The target was a CipC-like antibiotic response protein from leotiomyceta.

Target sequence: MFGWDDAQQSHQEVYGQGGYDNQAKFSHELIGGAAAFEGMKLFEDRQRSEGKPVSHQFAKELLAGFVGGEVDKLAETKGMDAWDAEQAKRKGKQQAENMYDQHYDGMDQYNPNQRDQPNFNY

Starting antibody Fv, with heavy (HC) and light (LC) chains each numbered sequentially: VH: QVQLTESGPGLVAPSQSLSITCTVSGFSLTFYDVHWVRQPPGKGLEWLVVIWTDGEAYYNSALKSRLSISKDNSKSQVFLKMNSLQTDDTAMYYCARGDSLDYWGQGTTLTVSS VL: DIELTQSPATLSVTPGDSVSLSCRASQSVKNHLHWYQQKSHESPRLLIKYASQSTSGIPSRFSGSGSGTDFTLSINSVETEDFGMYFCQQGRSDHSTFGGGTKLEIK

A model of the two together, with the target as the first chain:
């Protein structure tokens, strides 16, 4: 399954040193994937510092908020209008939800005490 | 390696239905939209439909009543159906990836003939 | 639907010439305009995305410009492998459309 690999690639292209020099690439998939990866990282940092289980529904709502916020930041720096930002948010939230489902497959709820966070290093 | 591959029936009689499949590899259907585009012999490109990562679809207005699209993310497959085929539906059918159609399949030929 | 009009329909040139191909939209597509090359018996290939962004593996002699409704694809010093069809496509609306194409042929 390439969902995590796609998100990592997008994140490198948007936030990475080579990506910056490799020139302003823009697509709703690129922005969405980069925001999904970064949003997952922010979500995990927050939830693991709290250390408490939450329902999958609640976890996904929090995750979507982080992804949406990250798209908004990228939209300002990339000169995206509201239409472009909304398209990237739709893609990024869907991408993040699928990444969440892949990592937490088989669990009844989000529980940071029962599964390690995803690997965000590359 | 990103790849898209179309497969379909080749030859179909008028008034019947087309079913063609786009099989993708090297990327996830949860990360990229997929489009269908056709090209009649010796003519230009005609956009048919897109299916978004979330499964929503948007169709060419002139063909909407005859088209439907679906996908199976776990099988990496996108399915196009076209009803009530006519001879002028004869064309090469392509699937292509993403906002800017950055990767295309090799196409599959459909001939509609009695 | 947004209509794209490409001109000229055919452009006959000698290798080494520089050329410009036009694409006009019936309403603004902002920068959501992409250019494709199609050689005989091949699938289309993305050349320029979002009006002016280069694509990996595409020679630097290809460039794009424009925004809103008027767009240009430029080929600086045409080479023999450049002959074929060129299409523009808009991705601004949910219902994408292609232009009618420009044939670039040897004089």
């Amino acid at each position: 399954m390439f969902g995590w690999d796609d998100a990592q690639q997008s994140h490198q292209e948007v936030y990475g040193q080579g990506g910056y020099d490799n020139q302003a690439k823009f697509s709703h998939e690129l922005i969405g994937g980069a925001a999904a990866f970064e949003g997952m990282k922010l979500f995990e940092d927050r939830q693991r510092s709290e250390g408490k289980p939450v329902s999958h529904q609640f976890a996904k709502e929090l995750l979507a908020g982080f992804v949406g916020g990250e798209v908004d930041k990228l939209a300002e720096t990339k000169g995206m209008d509201a239409w472009d930002a909304e398209q990237a948010k739709r893609k990024g939230k869907q991408q993040a939800e699928n990444m969440y489902d892949q990592h937490y497959d088989g669990m009844d709820q989000y529980n940071p005490n029962q599964r390690d966070q995803p690997n965000f290093n590359y | 390696q990103v790849q898209l591959t179309e497969s379909g029936p080749g030859l179909v009689a008028p008034s019947q239905s087309l079913s063609i499949t786009c099989t993708v590899s090297g990327f996830s259907l949860t990360f990229y939209d997929v489009h269908w585009v056709r090209q009649p012999p010796g003519k230009g490109l005609e956009w048919l439909v897109v299916i978004w990562t979330d499964g929503e679809a948007y169709y060419n207005s002139a063909l909407k009543s005859r088209l439907s699209i679906s996908k199976d993310n776990s099988k990496s497959q996108v399915f196009l159906k076209m009803n009530s085929l006519q001879t002028d539906d004869t064309a090469m059918y392509y699937c292509a990836r993403g906002d800017s159609l950055d990767y295309w399949g090799q196409g599959t030929t459909l001939t509609v003939s009695s | 639907d947004i209509e794209l009009t490409q001109s000229p329909a055919t452009l006959s040139v000698t290798p080494g010439d520089s050329v410009s191909l036009s694409c006009r939209a019936s309403q603004s597509v902002k920068n959501h305009l992409h250019w494709y090359q199609q050689k005989s018996h091949e699938s289309p290939r993305l050349l320029i995305k979002y009006a002016s962004q280069s694509t990996s593996g595409i020679p630097s002699r290809f460039s794009g410009s424009g925004s809103g409704t008027d767009f240009t694809l430029s080929i600086n010093s045409v080479e023999t492998e450049d002959f074929g069809m060129y299409f523009c496509q808009q991705g601004r609306s949910d219902h994408s459309t292609f232009g009618g194409g420009t044939k670039l042929e040897i004089k």

All structures and binding outcomes here were predicted by a model, and none was measured in the lab.

## Round 1

We began with LC H32S, Q53D and D94P. LC His32 had rested against target Trp83 and hydrogen-bonded to Asp84, while LC Gln53 only grazed target Ala24, Lys25 and Phe26, and LC Asp94 brushed Trp83. Predicted affinity decreased sharply, and the starting design remained the incumbent. The variant could not be placed reliably on the target. Histidine's contacts were the most substantial at stake, but we could not assign blame.

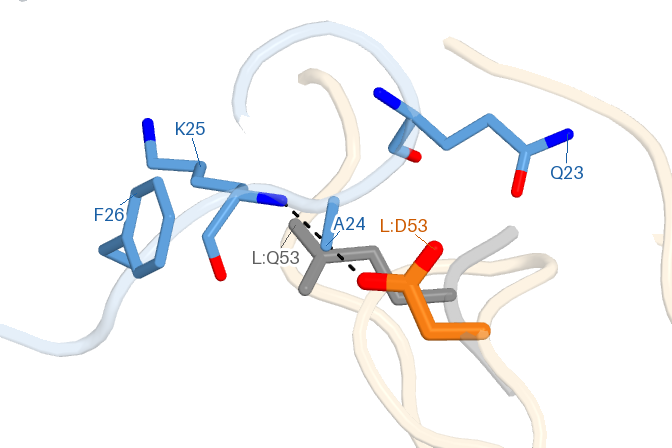
LC Q53D beside target Gln23, Ala24, Lys25 and Phe26, with the old side chain gray, the new one orange and the target's residues blue. Each close-up shows one of several predicted models, with close polar atoms joined by dashes; the text follows the consensus of the predictions, so the two can differ.

## Round 2

LC N31D changed a CDR-L1 asparagine that had no steady contact with the target. It was predicted to boost binding, and the variant became the incumbent. The aspartate formed a salt bridge with target Lys25, probably helping by adding a complementary charge with little change in shape. LC Tyr50 and Gln53 also engaged that lysine, and HC Asp54 reached target Gln94.

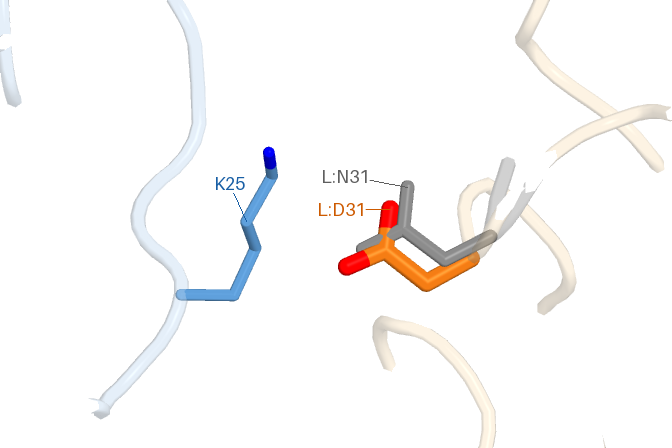
LC N31D with target Lys25.

## Round 3

Next came LC D31Y, H32S and Y50L. These replaced the aspartate paired with target Lys25, the histidine at target Trp83 and Asp84, and a tyrosine lying against target Lys25, Phe26 and Ser27. The variant was predicted to bind worse and was dropped. LC Tyr31 touched Lys25 without a salt bridge, LC Ser32 made no lasting contact, and LC Leu50 missed Ser27. Any of these could have contributed.

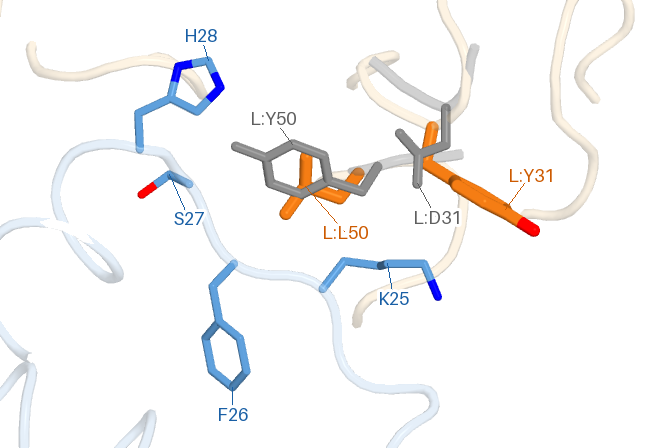
LC Y50L and D31Y near target Lys25, Phe26, Ser27 and His28.

## Round 4

LC R92V replaced a CDR-L3 arginine that formed salt bridges with target Asp81 and Asp84 and leaned on Trp83. The result was a large predicted loss, so the arginine stayed. Valine only skimmed Trp83. This acidic patch apparently needed a long, positively charged partner.

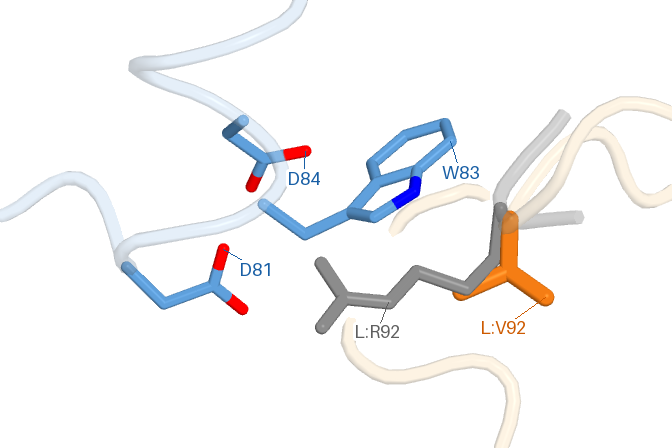
LC R92V with target Asp81, Trp83 and Asp84.

## Round 5

HC Y32R changed a CDR-H1 tyrosine that sat against target Glu29. It was predicted to diminish binding, and the incumbent held. The arginine did form a salt bridge with Glu29, and HC Asp33 gained a backbone hydrogen bond there. However, HC Ser28, Phe31 and Asp99 lost theirs to target Asp6, Gln95 and Glu29, respectively. The ring may have been holding the surrounding loops in position.

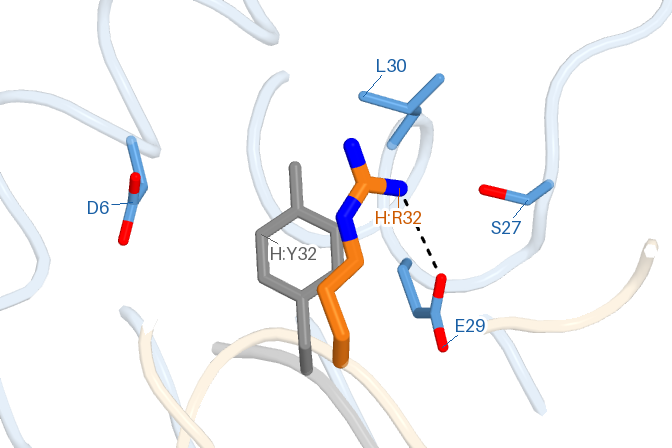
HC Y32R among target Asp6, Ser27, Glu29 and Leu30.

## Round 6

This round combined HC F31D with LC Q53F and R92N. HC Phe31 had nestled among target Asp6, Ala7, Glu29, Gly33 and Gln95. LC Gln53 had hydrogen-bonded to the target's Lys25 backbone, and LC Arg92 had bridged its Asp81 and Asp84. Predicted affinity fell steeply, and the incumbent stood. No dependable complex emerged. Losing the arginine might have sufficed, given round 4, though placing aspartate among acidic neighbours also looked unfavorable.

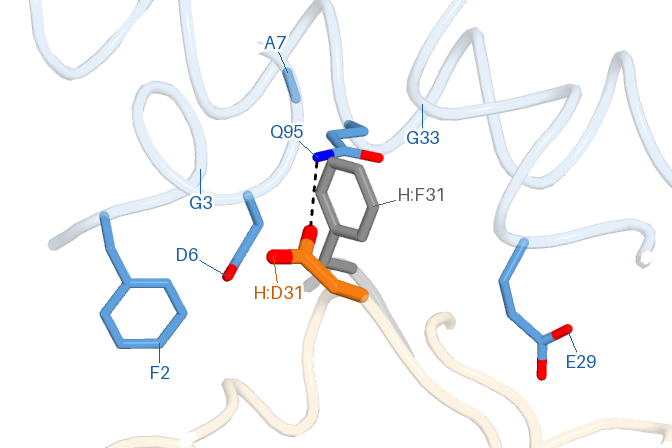
HC F31D among target Phe2, Gly3, Asp6, Ala7, Glu29, Gly33 and Gln95.

## Round 7

The mutations were HC F27L, Y58R and D99K. HC Phe27 had grazed target Asp6, HC Tyr58 had hydrogen-bonded to target Arg90, and HC Asp99, in CDR-H3, had hydrogen-bonded to target His28 and Glu29 despite sharing the glutamate's charge. The variant was predicted to bind far worse and was discarded. Its placement was uncertain. Lysine may have disrupted the bonds to His28, or the new arginine may have repelled Arg90.

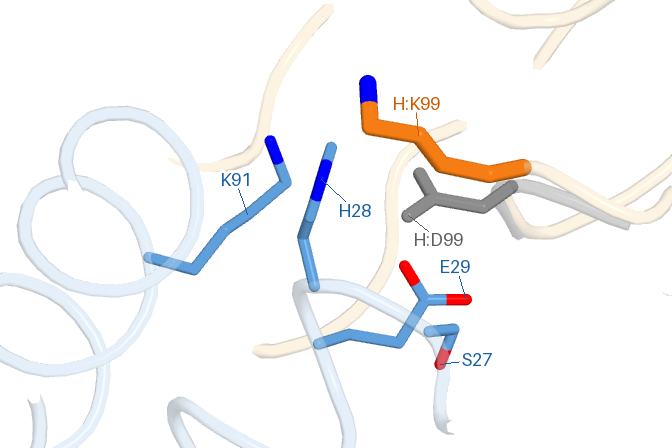
HC D99K, with the variant overlaid on the earlier design's pose, near target Ser27, His28, Glu29 and Lys91.

## Round 8

HC F27R and D33F came with LC Q53A. HC Phe27 had lain at the fringe by target Asp6, HC Asp33 had paired with target Lys91 close to Glu29, and LC Gln53 had contacted target Ala24 and Lys25. A large predicted loss left the incumbent in place. The model found no convincing arrangement. Removing the Lys91 salt bridge was a plausible cause, but was never tested alone.

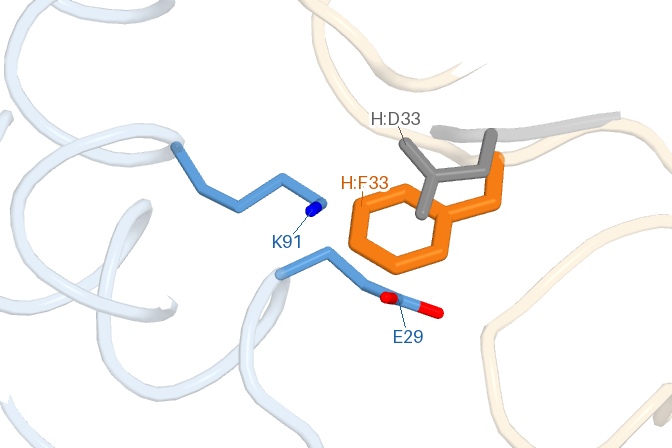
HC D33F, with the variant overlaid on the earlier design's pose, near target Glu29 and Lys91.

## Round 9

HC Y58G, G98N and D99K altered the tyrosine bonded to target Arg90, a glycine just touching target Glu29, and the aspartate bonded to target His28 and Glu29. Together they were predicted to diminish binding greatly, and none was kept. Again the binding geometry was unresolved. Both rounds containing D99K also replaced HC Tyr58, so their effects could not be separated.

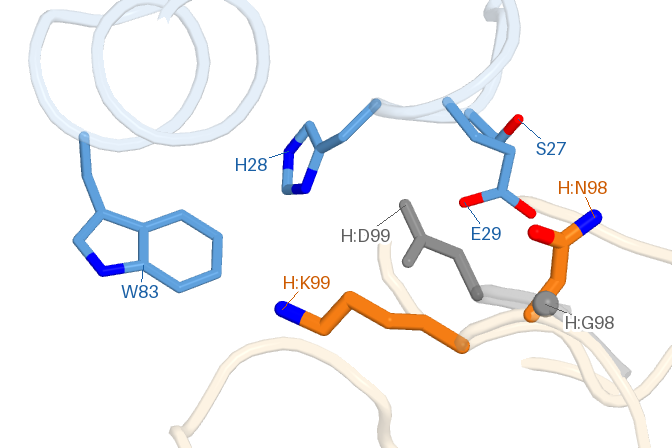
HC D99K and G98N, with the variant overlaid on the earlier design's pose, near target Ser27, His28, Glu29 and Trp83.

## Round 10

LC Y50H exchanged the CDR-L2 ring lying along target Lys25, Phe26 and Ser27. Predicted affinity was essentially unchanged, and the incumbent kept its tyrosine. Histidine touched the same residues, suggesting that a flat ring was sufficient there.

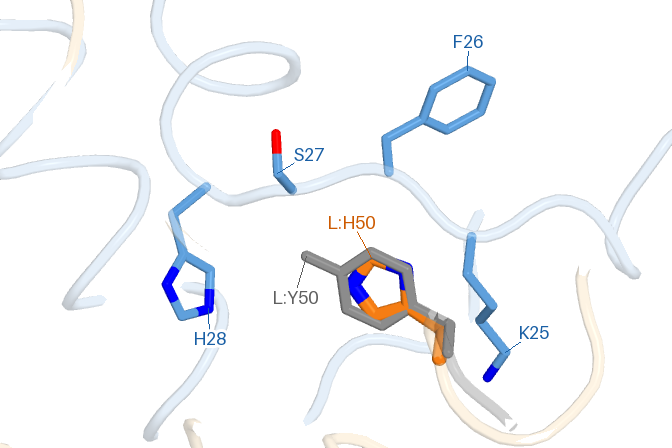
LC Y50H beside target Lys25, Phe26, Ser27 and His28.

## Round 11

LC H32L replaced the histidine that met target Trp83 and hydrogen-bonded to Asp84. This variant was predicted to bind much worse and was set aside. Leucine made only glancing contact with Asp84. The site seemed to need a ring that could also hydrogen-bond, consistent with the predicted losses in both rounds that put serine there.

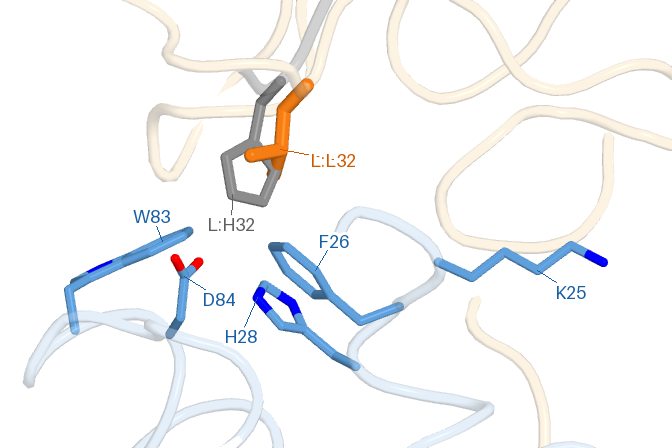
LC H32L among target Lys25, Phe26, His28, Trp83 and Asp84.

## Round 12

HC T30G and W52L accompanied LC Y50F. HC Thr30 had touched target Asn98, HC Trp52 had leaned on target Arg90, and LC Tyr50 had covered target Lys25 through Ser27. Predicted affinity increased, and all three entered the incumbent.

HC Gly30 made a backbone hydrogen bond to Asn98, HC Leu52 only brushed Arg90 and Lys91, and LC Phe50 preserved the tyrosine's contacts. HC Ser28 also reached target Phe2, and HC Asp33 gained a backbone hydrogen bond to target Glu29. Glycine may have let CDR-H1 settle closer, but no single mutation could be credited.

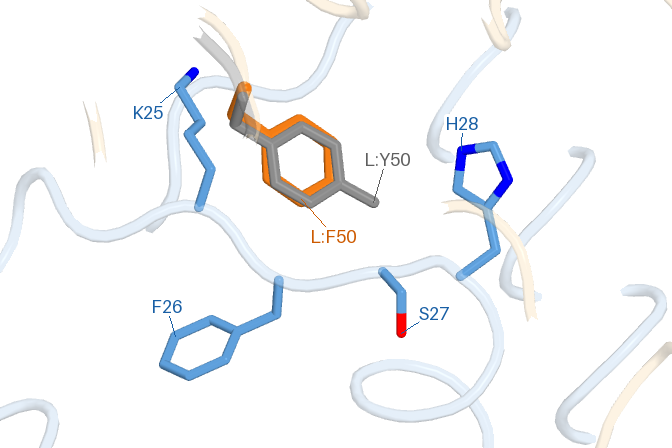
LC Y50F beside target Lys25, Phe26, Ser27 and His28.

## Round 13

HC Y32Q changed the tyrosine against target Glu29. Predicted affinity dropped heavily, so the incumbent stayed. Glutamine still touched Glu29, while HC Asp33 lost its backbone hydrogen bond to it. That small difference hardly explained so large a loss. As with arginine, a flexible side chain seemed a poor substitute for the ring.

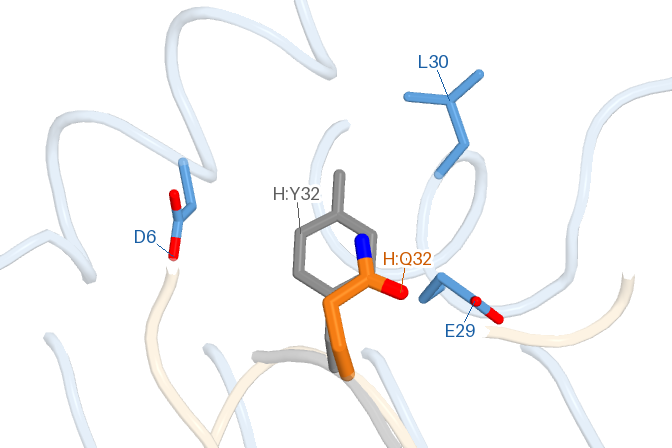
HC Y32Q near target Asp6, Glu29 and Leu30.

## Round 14

HC T53L replaced a CDR-H2 threonine in contact with target Lys91. It brought a predicted gain and joined the incumbent. Leucine kept that contact and extended to Gln94 and Gln95 along the same target helix, probably burying more of the nonpolar stems of these polar residues.

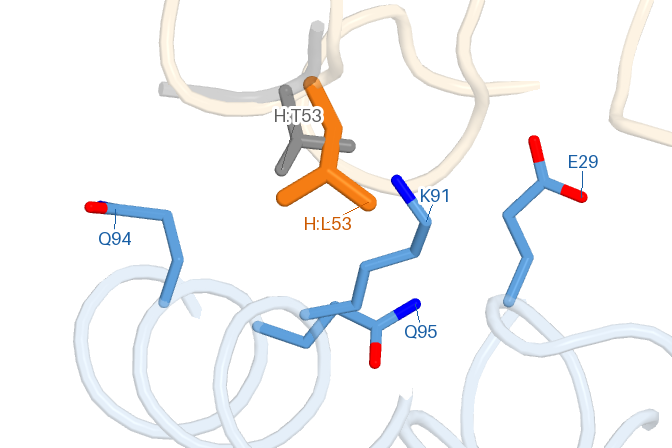
HC T53L with target Glu29, Lys91, Gln94 and Gln95.

## Round 15

HC L52F changed the leucine that skimmed target Arg90 and Lys91. The variant was predicted to bind about as well, and the incumbent was retained. Phenylalanine made firmer contact with Arg90, but that contact apparently contributed little.

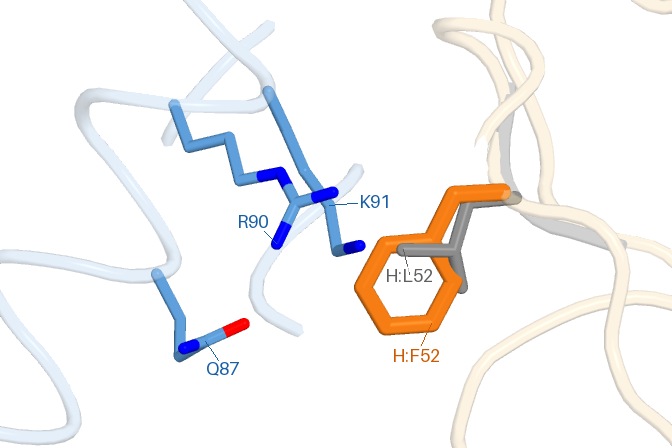
HC L52F near target Gln87, Arg90 and Lys91.

## What the predictions favored

The best design came from round 14. It carried HC T30G, W52L and T53L with LC N31D and Y50F, and was predicted to bind far better than the start, with a confidently modelled interface.

Final sequences: VH: QVQLTESGPGLVAPSQSLSITCTVSGFSLGFYDVHWVRQPPGKGLEWLVVILLDGEAYYNSALKSRLSISKDNSKSQVFLKMNSLQTDDTAMYYCARGDSLDYWGQGTTLTVSS VL: DIELTQSPATLSVTPGDSVSLSCRASQSVKDHLHWYQQKSHESPRLLIKFASQSTSGIPSRFSGSGSGTDFTLSINSVETEDFGMYFCQQGRSDHSTFGGGTKLEIK

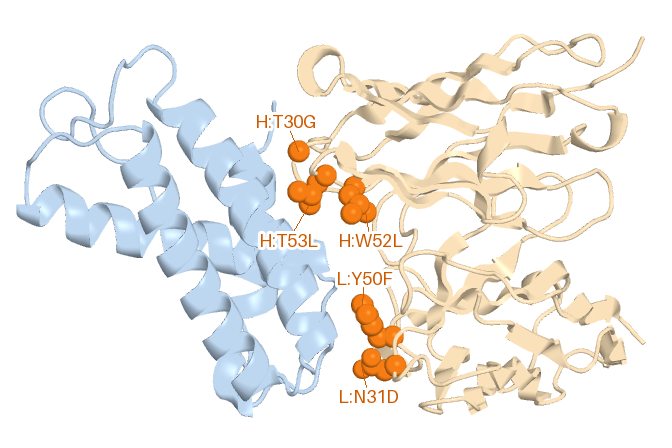
The final complex, with the target pale blue, the binder pale orange and side chains differing from the start as orange spheres.

On the light chain, the predictions favored arginine at 92 and histidine at 32 against the target's Asp81, Trp83 and Asp84 patch, with LC Lys30 adding salt bridges. Target Lys25 suited aspartate at LC 31, while LC 50 accepted several aromatic rings.

On the heavy chain, they favored tyrosine at 32 against target Glu29 and leucine at 53 along the Lys91 to Gln95 helix, while 52 tolerated leucine or phenylalanine. HC Phe31 lay among target helices, HC Asp33 paired with Lys91, HC Asp54 and Tyr58 held Arg90, and HC Asp99 bonded to His28 and Glu29. These contacts looked worth keeping, although none was tested alone.

Above all, the predictions argued against putting aliphatic side chains at LC 32 or 92, and against trading the ring at HC 32 for a flexible side chain, even one offering a salt bridge.